# Editing an antibody Fv against Spore-associated protein A

Target, Spore-associated protein A from Luteipulveratus mongoliensis: MGVLQPAEAHTASEAIAAGCGSGFKTVTDGHRAVTTPTGAKWGDVYLTYNASTRENCVVTVKTSYHGTASKTLARIAIEGESSFHQDWKAYEHFAAIKVKAGGKCVAYWADIAAPTGTAHAAGGRWDFANCG

Starting Fv, with heavy (H:) and light (L:) chains each numbered sequentially: VH: QVQLQQPGAELVKPGASVKLSCKASGYIFRDVPMNWVKQRPGQGLEWIGNIQPHYGNTHYNEKFKNKATLTVDTSSSTAYMQLSSLTSDDSAVYYCANYSVVLDYWGQGTLVTVSA VL: DIVMTQAAPSVPVTPGESVSISCRSSKSLLGSDGYNKLYWFLQRPGQSPQLLIYRGSRRFSGVPDRFSGSGSGTAFTLRISRVEAEDVGVYYCLQDVNNLNTFGAGTKLELK

In silico complex, binder last:
């Protein structure tokens, strides 16, 4: 199987810079493995924050199926809002969602689908924290 | 728009089993645990148990450990609860629900009537 | 193993009055993360339950500000200021410690 694998797209710092921009850093409790039901890791999800812009950004980085498009989810919920913010499209490398949530508690989640079939990996913290 | 769809009613005989369904739409089913809650006519809510759809792990109220079995089919976004060895005490409305600090979705409930 | 007690099975009220509904647990509901694992639900006649309060004191999105929760550990109170006719129904507390849930028996709010 031939897959293009640009080296920059799959490191944490490269994906955060590409998906969120400069100045975003992973927060405390802001990293989870994205795993199948049997524990196989297909990627990672990061909750990041930019203190200058007071924005949060969630990045879901693929390692399995890197370079092959498949539905990839990055999601953030902000405490007090009735709907979630998400990026959920077919991506080769990562999904990212950036929101202005400084001073508010957030929850984050990721999902990576296999390109064919019904298999998924998931991970995150679907509970509110990081309230600064 | 999130929906948890349950059949309205089931009529079953004592001693039989019934498998109740709860079909989810409008969110990613595997994201949150599915809870099942019993309510007898004119009485309060009783938590039966939950299942995490992505991982398949379950937690049960000890009272229901030998009565209820929780499963999921993630490909159809459907949760199931099987109730076994039915008696009149099992006649109740059964809800499926997602509730947490981030969401609150309930099915309309399935009325199970156990009658000879 | 956690017992949830709502001592009052019903509370009569006149619209416009304020009312408090109590819930006690046999063990502390304060988690290691510093949050009380306590929810309040309202079930209106003929409807499914709906969430009002989480973490003992936080109002769920869309819930009117006349609903407030207080307490910590083993004793919790739901306060409804300026009760309206739509507030009629049964109020349940729920504990969610260690992925096990227990409802209280419910407190019915009735118009006089």

All structures here are computed rather than measured, so read every binding effect as a prediction.

1. Would H:V102P be a step backward from the starting design, our first template? Prediction: yes, binding worsens. H:V102 in CDR-H3 rests against target W126 and F128, and with proline the complex cannot be modelled reliably. Proline restricts the backbone and removes its NH group, which may distort the loop beside these aromatic rings. Valine stays.

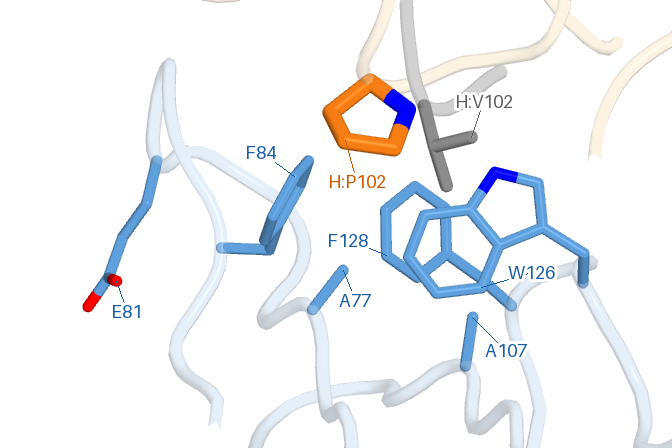
H:V102P with target F84, W126 and F128, showing the old side chain in gray, the new one in orange and target residues in blue. In every panel, a dashed line is a polar contact in that particular model; the description keeps to bonds found in a majority of the models.

2. Could you check whether L:Y54F gives the target a stronger partner than the template? Prediction: no, a far weaker one. Framework residue L:Y54 lies against target E79 and hydrogen-bonds to it, whereas the variant's placement is uncertain. Phenylalanine lacks only the hydroxyl, suggesting that this hydrogen bond matters.

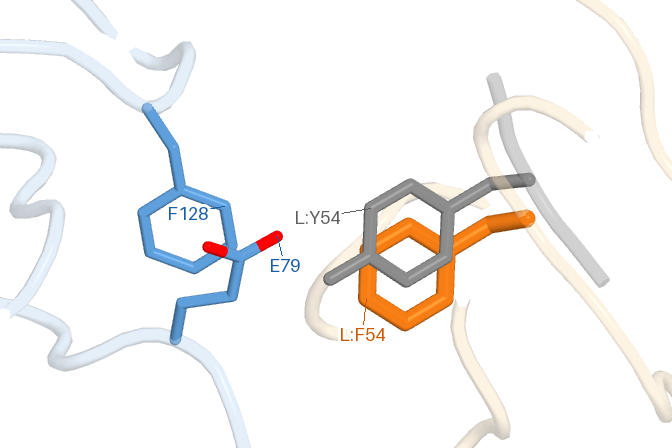
L:Y54F beside target E79 and F128.

3. Is H:I28R affinity-enhancing, affinity-reducing or affinity-neutral? Prediction: strongly affinity-reducing. H:I28 in CDR-H1 sits against target L73 and W88, and no dependable binding arrangement emerges with arginine. A long, charged side chain probably suits this hydrophobic patch poorly.

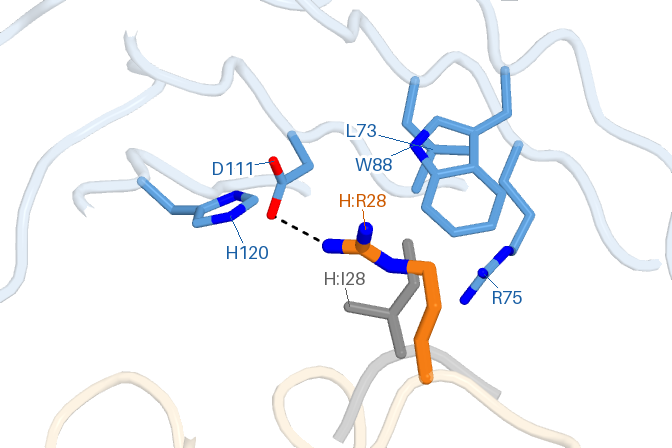
H:I28R near target L73, R75 and W88.

4. Would the H:F29S variant be preferred over the template for engaging the target? Prediction: yes, it binds far better. H:F29 in CDR-H1 has no consistent target contact, while serine rests against target W126. Nearby, H:Y27 gains packing with target L73 and R75 and a hydrogen bond to target D111. In exchange, H:I28 leaves target L73 and W88, and H:D31 loses its salt bridge to target R75. Removing the bulky ring seems to let the loop settle differently. This variant becomes the template.

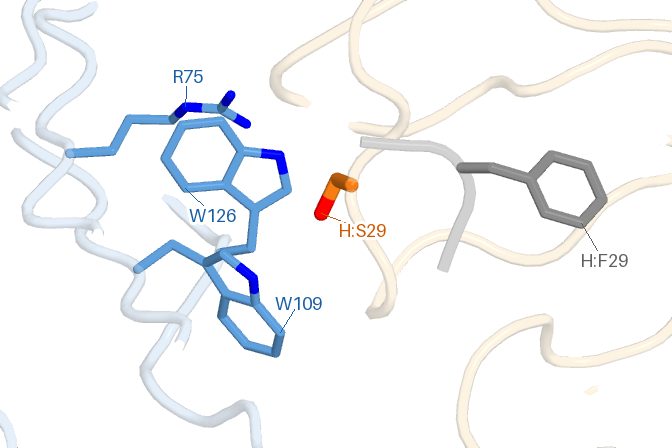
H:F29S with target R75, W109 and W126, the old binder superimposed on the new pose.

5. Is the H:H54Y+L:R58N variant a poorer binder than the template? Prediction: yes, a much poorer one. H:H54 in CDR-H2 hydrogen-bonds to the backbone of target T35 and nestles among target T36, P37, A121 and A122. L:R58 in CDR-L2 forms a salt bridge with target E79. The variant cannot be placed with confidence. Tyrosine may crowd the first site and asparagine removes the charge at the second, but this round cannot separate their effects.

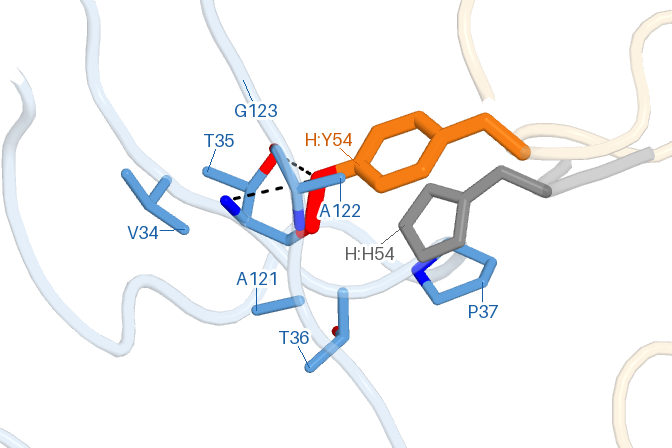
H:H54Y among target T35, T36, P37, A121 and A122.

6. Would the Fv bind better or worse after H:S29A? Prediction: worse. Serine's contact with target W126 gives way to alanine merely grazing target R75. H:Y27 loses its contact with target L73 and its hydrogen bond to target D111, and H:Y55 loses its hydrogen bond to target T35. Small size alone seems insufficient, and the serine hydroxyl may help shape CDR-H1. The template keeps serine.

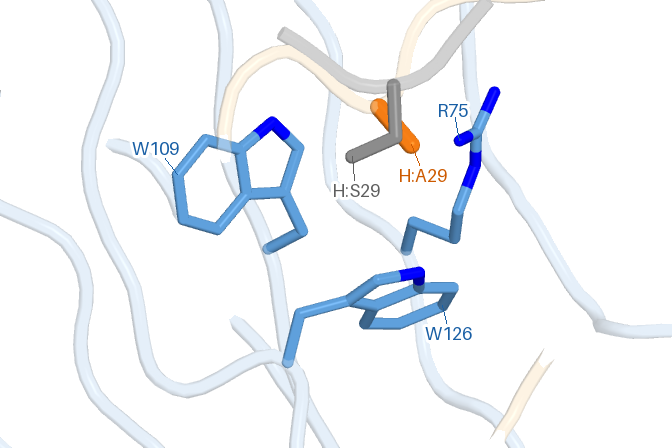
H:S29A with target R75, W109 and W126.

7. Would L:R55L be a step backward for this binder? Prediction: yes, binding worsens sharply. L:R55 in CDR-L2 makes a salt bridge with target D127 and a hydrogen bond to the backbone of target F128. Leucine's side chain can supply neither, which probably explains why the variant has no convincing modelled fit.

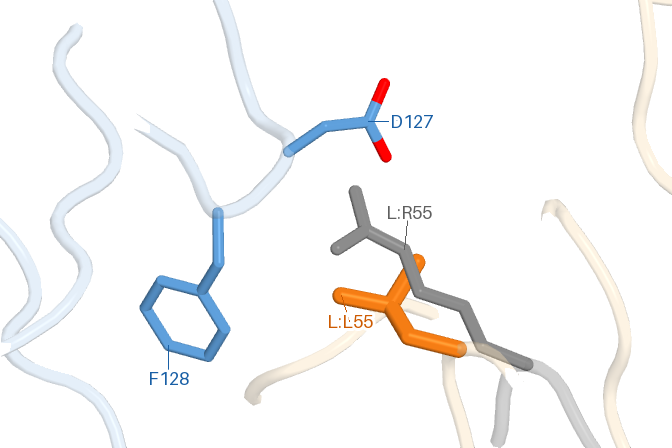
L:R55L next to target D127 and F128.

8. Could you check whether L:R58Y gives the target a stronger partner than the template? Prediction: no, a much weaker one. The edit removes the positive charge that pairs with target E79, and the binding geometry becomes uncertain. Tyrosine can donate a hydrogen bond, but that appears to be a poor substitute for the salt bridge.

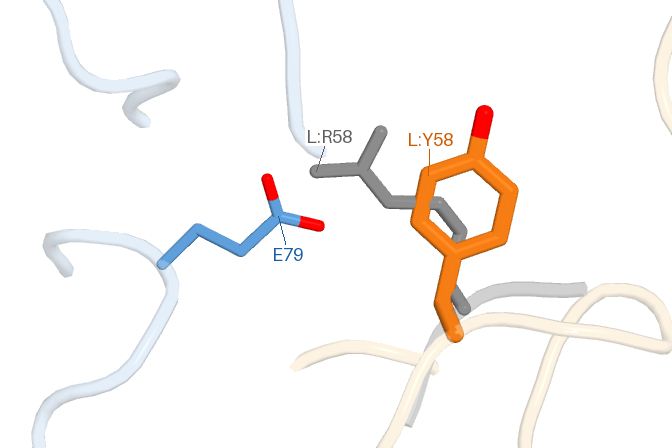
L:R58Y with target E79.

9. How would you categorise L:Y54N: affinity-enhancing, affinity-reducing or affinity-neutral? Prediction: strongly affinity-reducing. In this template, L:Y54 hydrogen-bonds to target E79 and lies against both it and target F128. No reliable contacts can be assigned to asparagine, which is polar but much shorter. Together with round 2, this suggests that the site needs a hydrogen-bonding group held at tyrosine's reach.

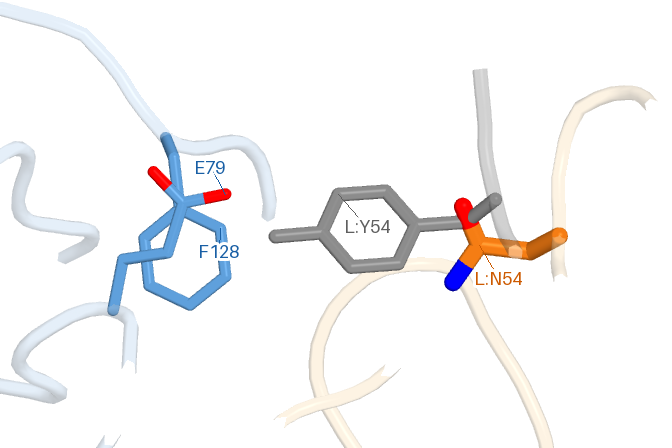
L:Y54N beside target E79 and F128.

10. Would the H:Y27K variant be preferred over the template for engaging the target? Prediction: no, the template binds far better. H:Y27 in CDR-H1 leans on target L73 and R75 and hydrogen-bonds to target D111. Lysine could in principle pair with that aspartate, yet the variant yields no trustworthy complex. Losing the ring and bringing a positive charge near target R75 may both contribute.

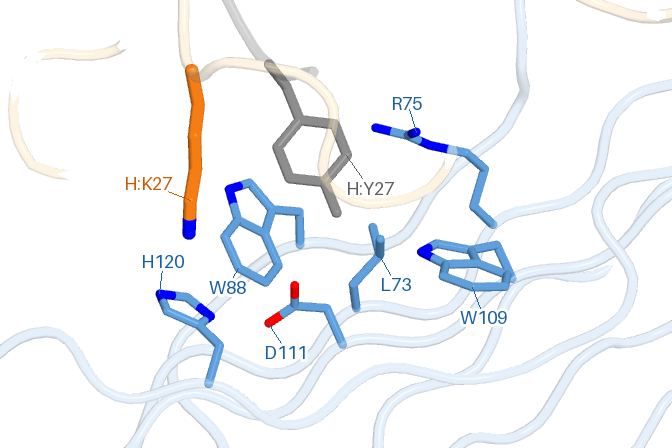
H:Y27K with target L73, R75 and D111, the variant superimposed on the earlier design's pose.

11. Is the H:H54F+L:R55M variant a poorer binder than the template? Prediction: yes, by a wide margin. Phenylalanine cannot reproduce histidine's hydrogen bond to the backbone of target T35, and methionine cannot reproduce arginine's polar bonds to target D127 and F128. How the variant would sit is unclear. Round 7 makes the lost arginine a plausible cause, but neither edit is tested alone.

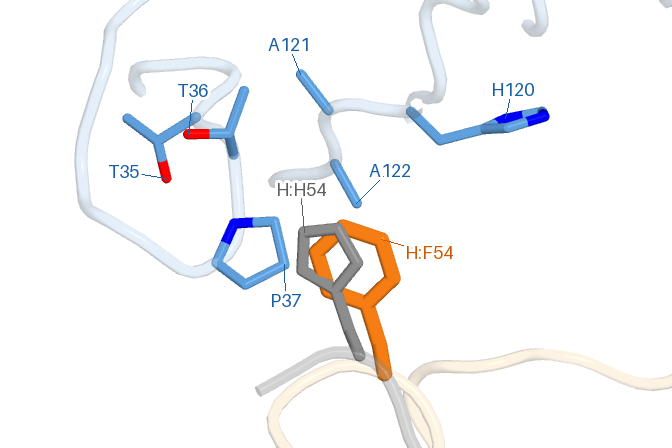
H:H54F among target T35, P37, H120 and A122.

12. Would the Fv bind better or worse after H:D31G+H:P33Y? Prediction: better. In CDR-H1, H:D31 rests against target W109, while glycine only brushes target W109 and W126. Neither proline nor tyrosine at H:33 holds a consistent target contact. In CDR-H2, however, H:H54 and H:Y55 gain hydrogen bonds to the backbone of target A122. The benefit may come indirectly through loop shape, and neither edit can be credited alone. Both enter the template.

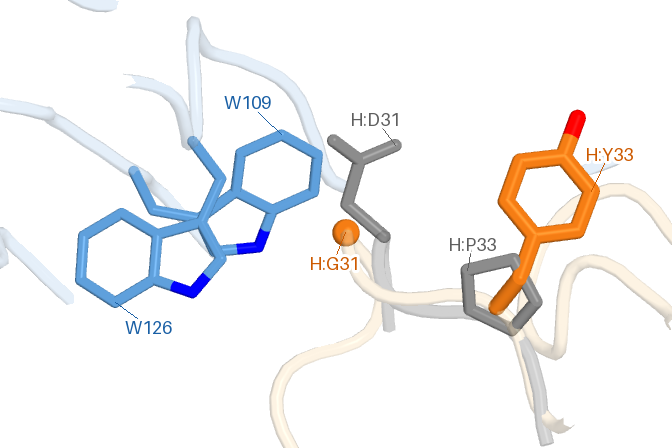
H:D31G+H:P33Y with target W109 and W126.

13. Would L:S61R be a step backward for this binder? Prediction: no, more like standing still. L:S61 in CDR-L2 touches target S82. Arginine spreads along target G80, E81 and S82 and hydrogen-bonds to the backbone of the last. The cost of ordering a long, flexible side chain may offset these added contacts. Serine stays.

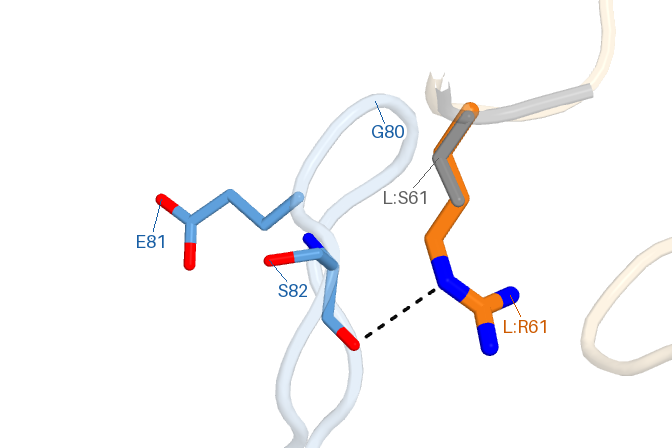
L:S61R alongside target G80, E81 and S82.

14. Could you check whether H:V101P gives the target a stronger partner than the template? Prediction: yes, a stronger partner. H:V101 in CDR-H3 contacts target D127 and F128. Proline keeps only the latter, while H:V102 takes up the former. L:S61 gains a hydrogen bond to the backbone of target S82, and L:D33 no longer sits close to the like-charged target D127. Proline may set the loop in a useful shape and ease that repulsion. The edit joins the template.

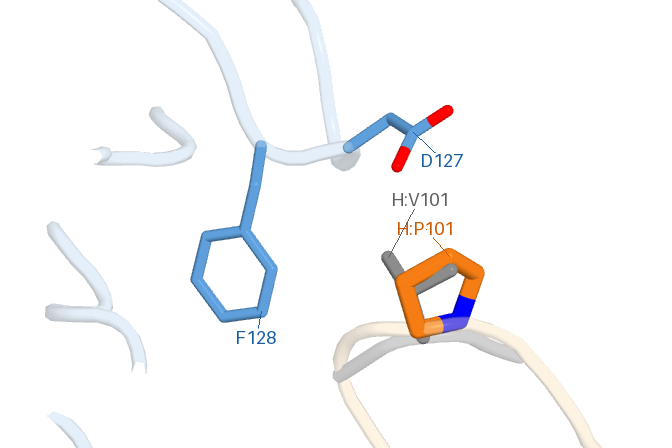
H:V101P next to target D127 and F128.

15. Is L:R58L affinity-enhancing, affinity-reducing or affinity-neutral? Prediction: strongly affinity-reducing. Arginine's salt bridge with target E79 is replaced by a glancing contact from leucine. As with tyrosine in round 8, a neutral side chain seems unable to replace the charge pairing.

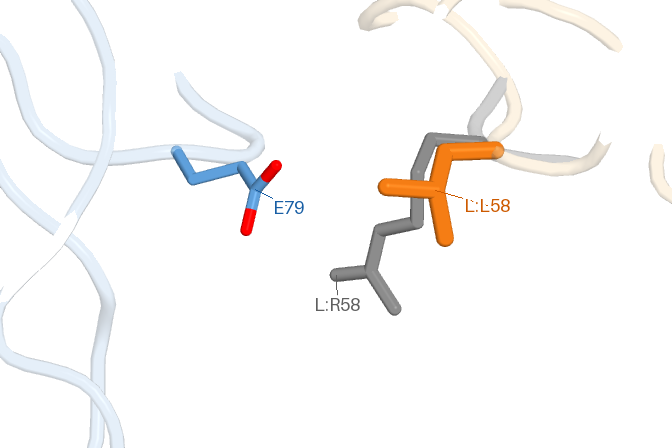
L:R58L with target E79.

16. Would the L:Y35R variant be preferred over the template for engaging the target? Prediction: no, neither binds appreciably better. L:Y35 in CDR-L1 only skims target F128, and arginine makes similarly faint contact with target D127, F128 and A129, without a salt bridge. H:V102 loses its contact with target D127, and L:S61 its hydrogen bond to target S82, at no evident net cost. The position appears peripheral, and tyrosine stays.

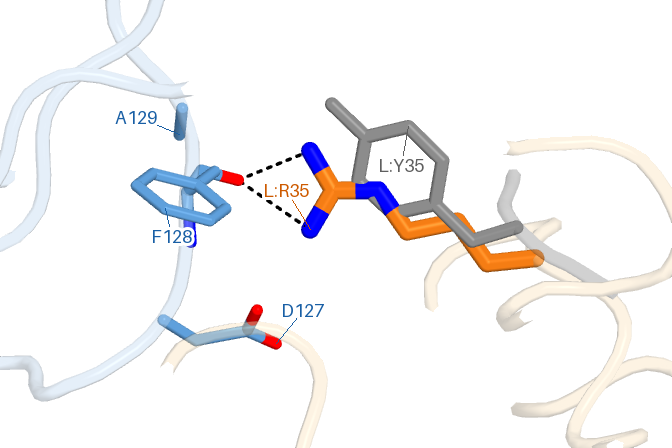
L:Y35R near target D127, F128 and A129.

The best design overall is the template from round 14, carrying H:F29S+H:D31G+H:P33Y+H:V101P. It is predicted to bind far better than the starting Fv, and its interface is modelled with confidence.

Final sequence: VH: QVQLQQPGAELVKPGASVKLSCKASGYISRGVYMNWVKQRPGQGLEWIGNIQPHYGNTHYNEKFKNKATLTVDTSSSTAYMQLSSLTSDDSAVYYCANYSPVLDYWGQGTLVTVSA VL: DIVMTQAAPSVPVTPGESVSISCRSSKSLLGSDGYNKLYWFLQRPGQSPQLLIYRGSRRFSGVPDRFSGSGSGTAFTLRISRVEAEDVGVYYCLQDVNNLNTFGAGTKLELK

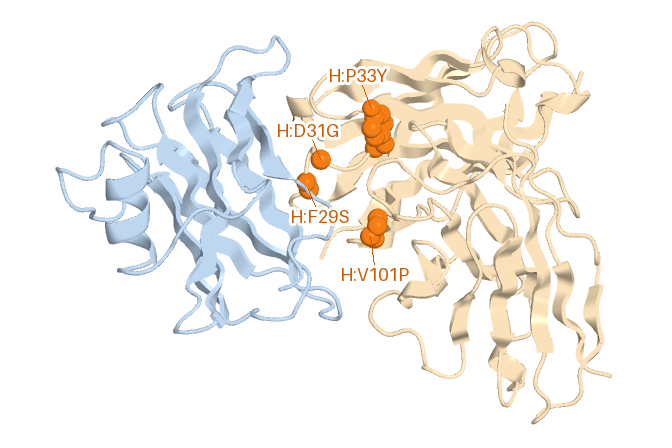
The whole final complex, with the target in pale blue, the binder in pale orange and side chains that differ from the start as orange spheres.

What does this target want from a binder? On the light chain, the predictions favor specific partners for its acidic loop residues: arginine at L:55 for target D127, and arginine at L:58 plus tyrosine at L:54 for target E79. In CDR-H3 they favor nonpolar side chains, with H:P101, H:V102 and H:L103 together covering target F84, W126 and F128.

In CDR-H1, the predictions favor tyrosine at H:27 against target R75, serine at H:29, and the pair H:G31 and H:Y33. The last three probably act through loop shape, since none is a consistent contact in the final model. In CDR-H2, the polar rings of H:H54 and H:Y55 hydrogen-bond to target T35 and rest against target P37, although no edit isolates either residue.

The predictions argue against neutral replacements for L:R55 or L:R58, losing the tyrosine at L:54, and placing positive charge at H:27 or H:28. Proline is favored at H:101 but disfavored at neighboring H:102, and adding arginine at L:35 or L:61 brings no expected gain.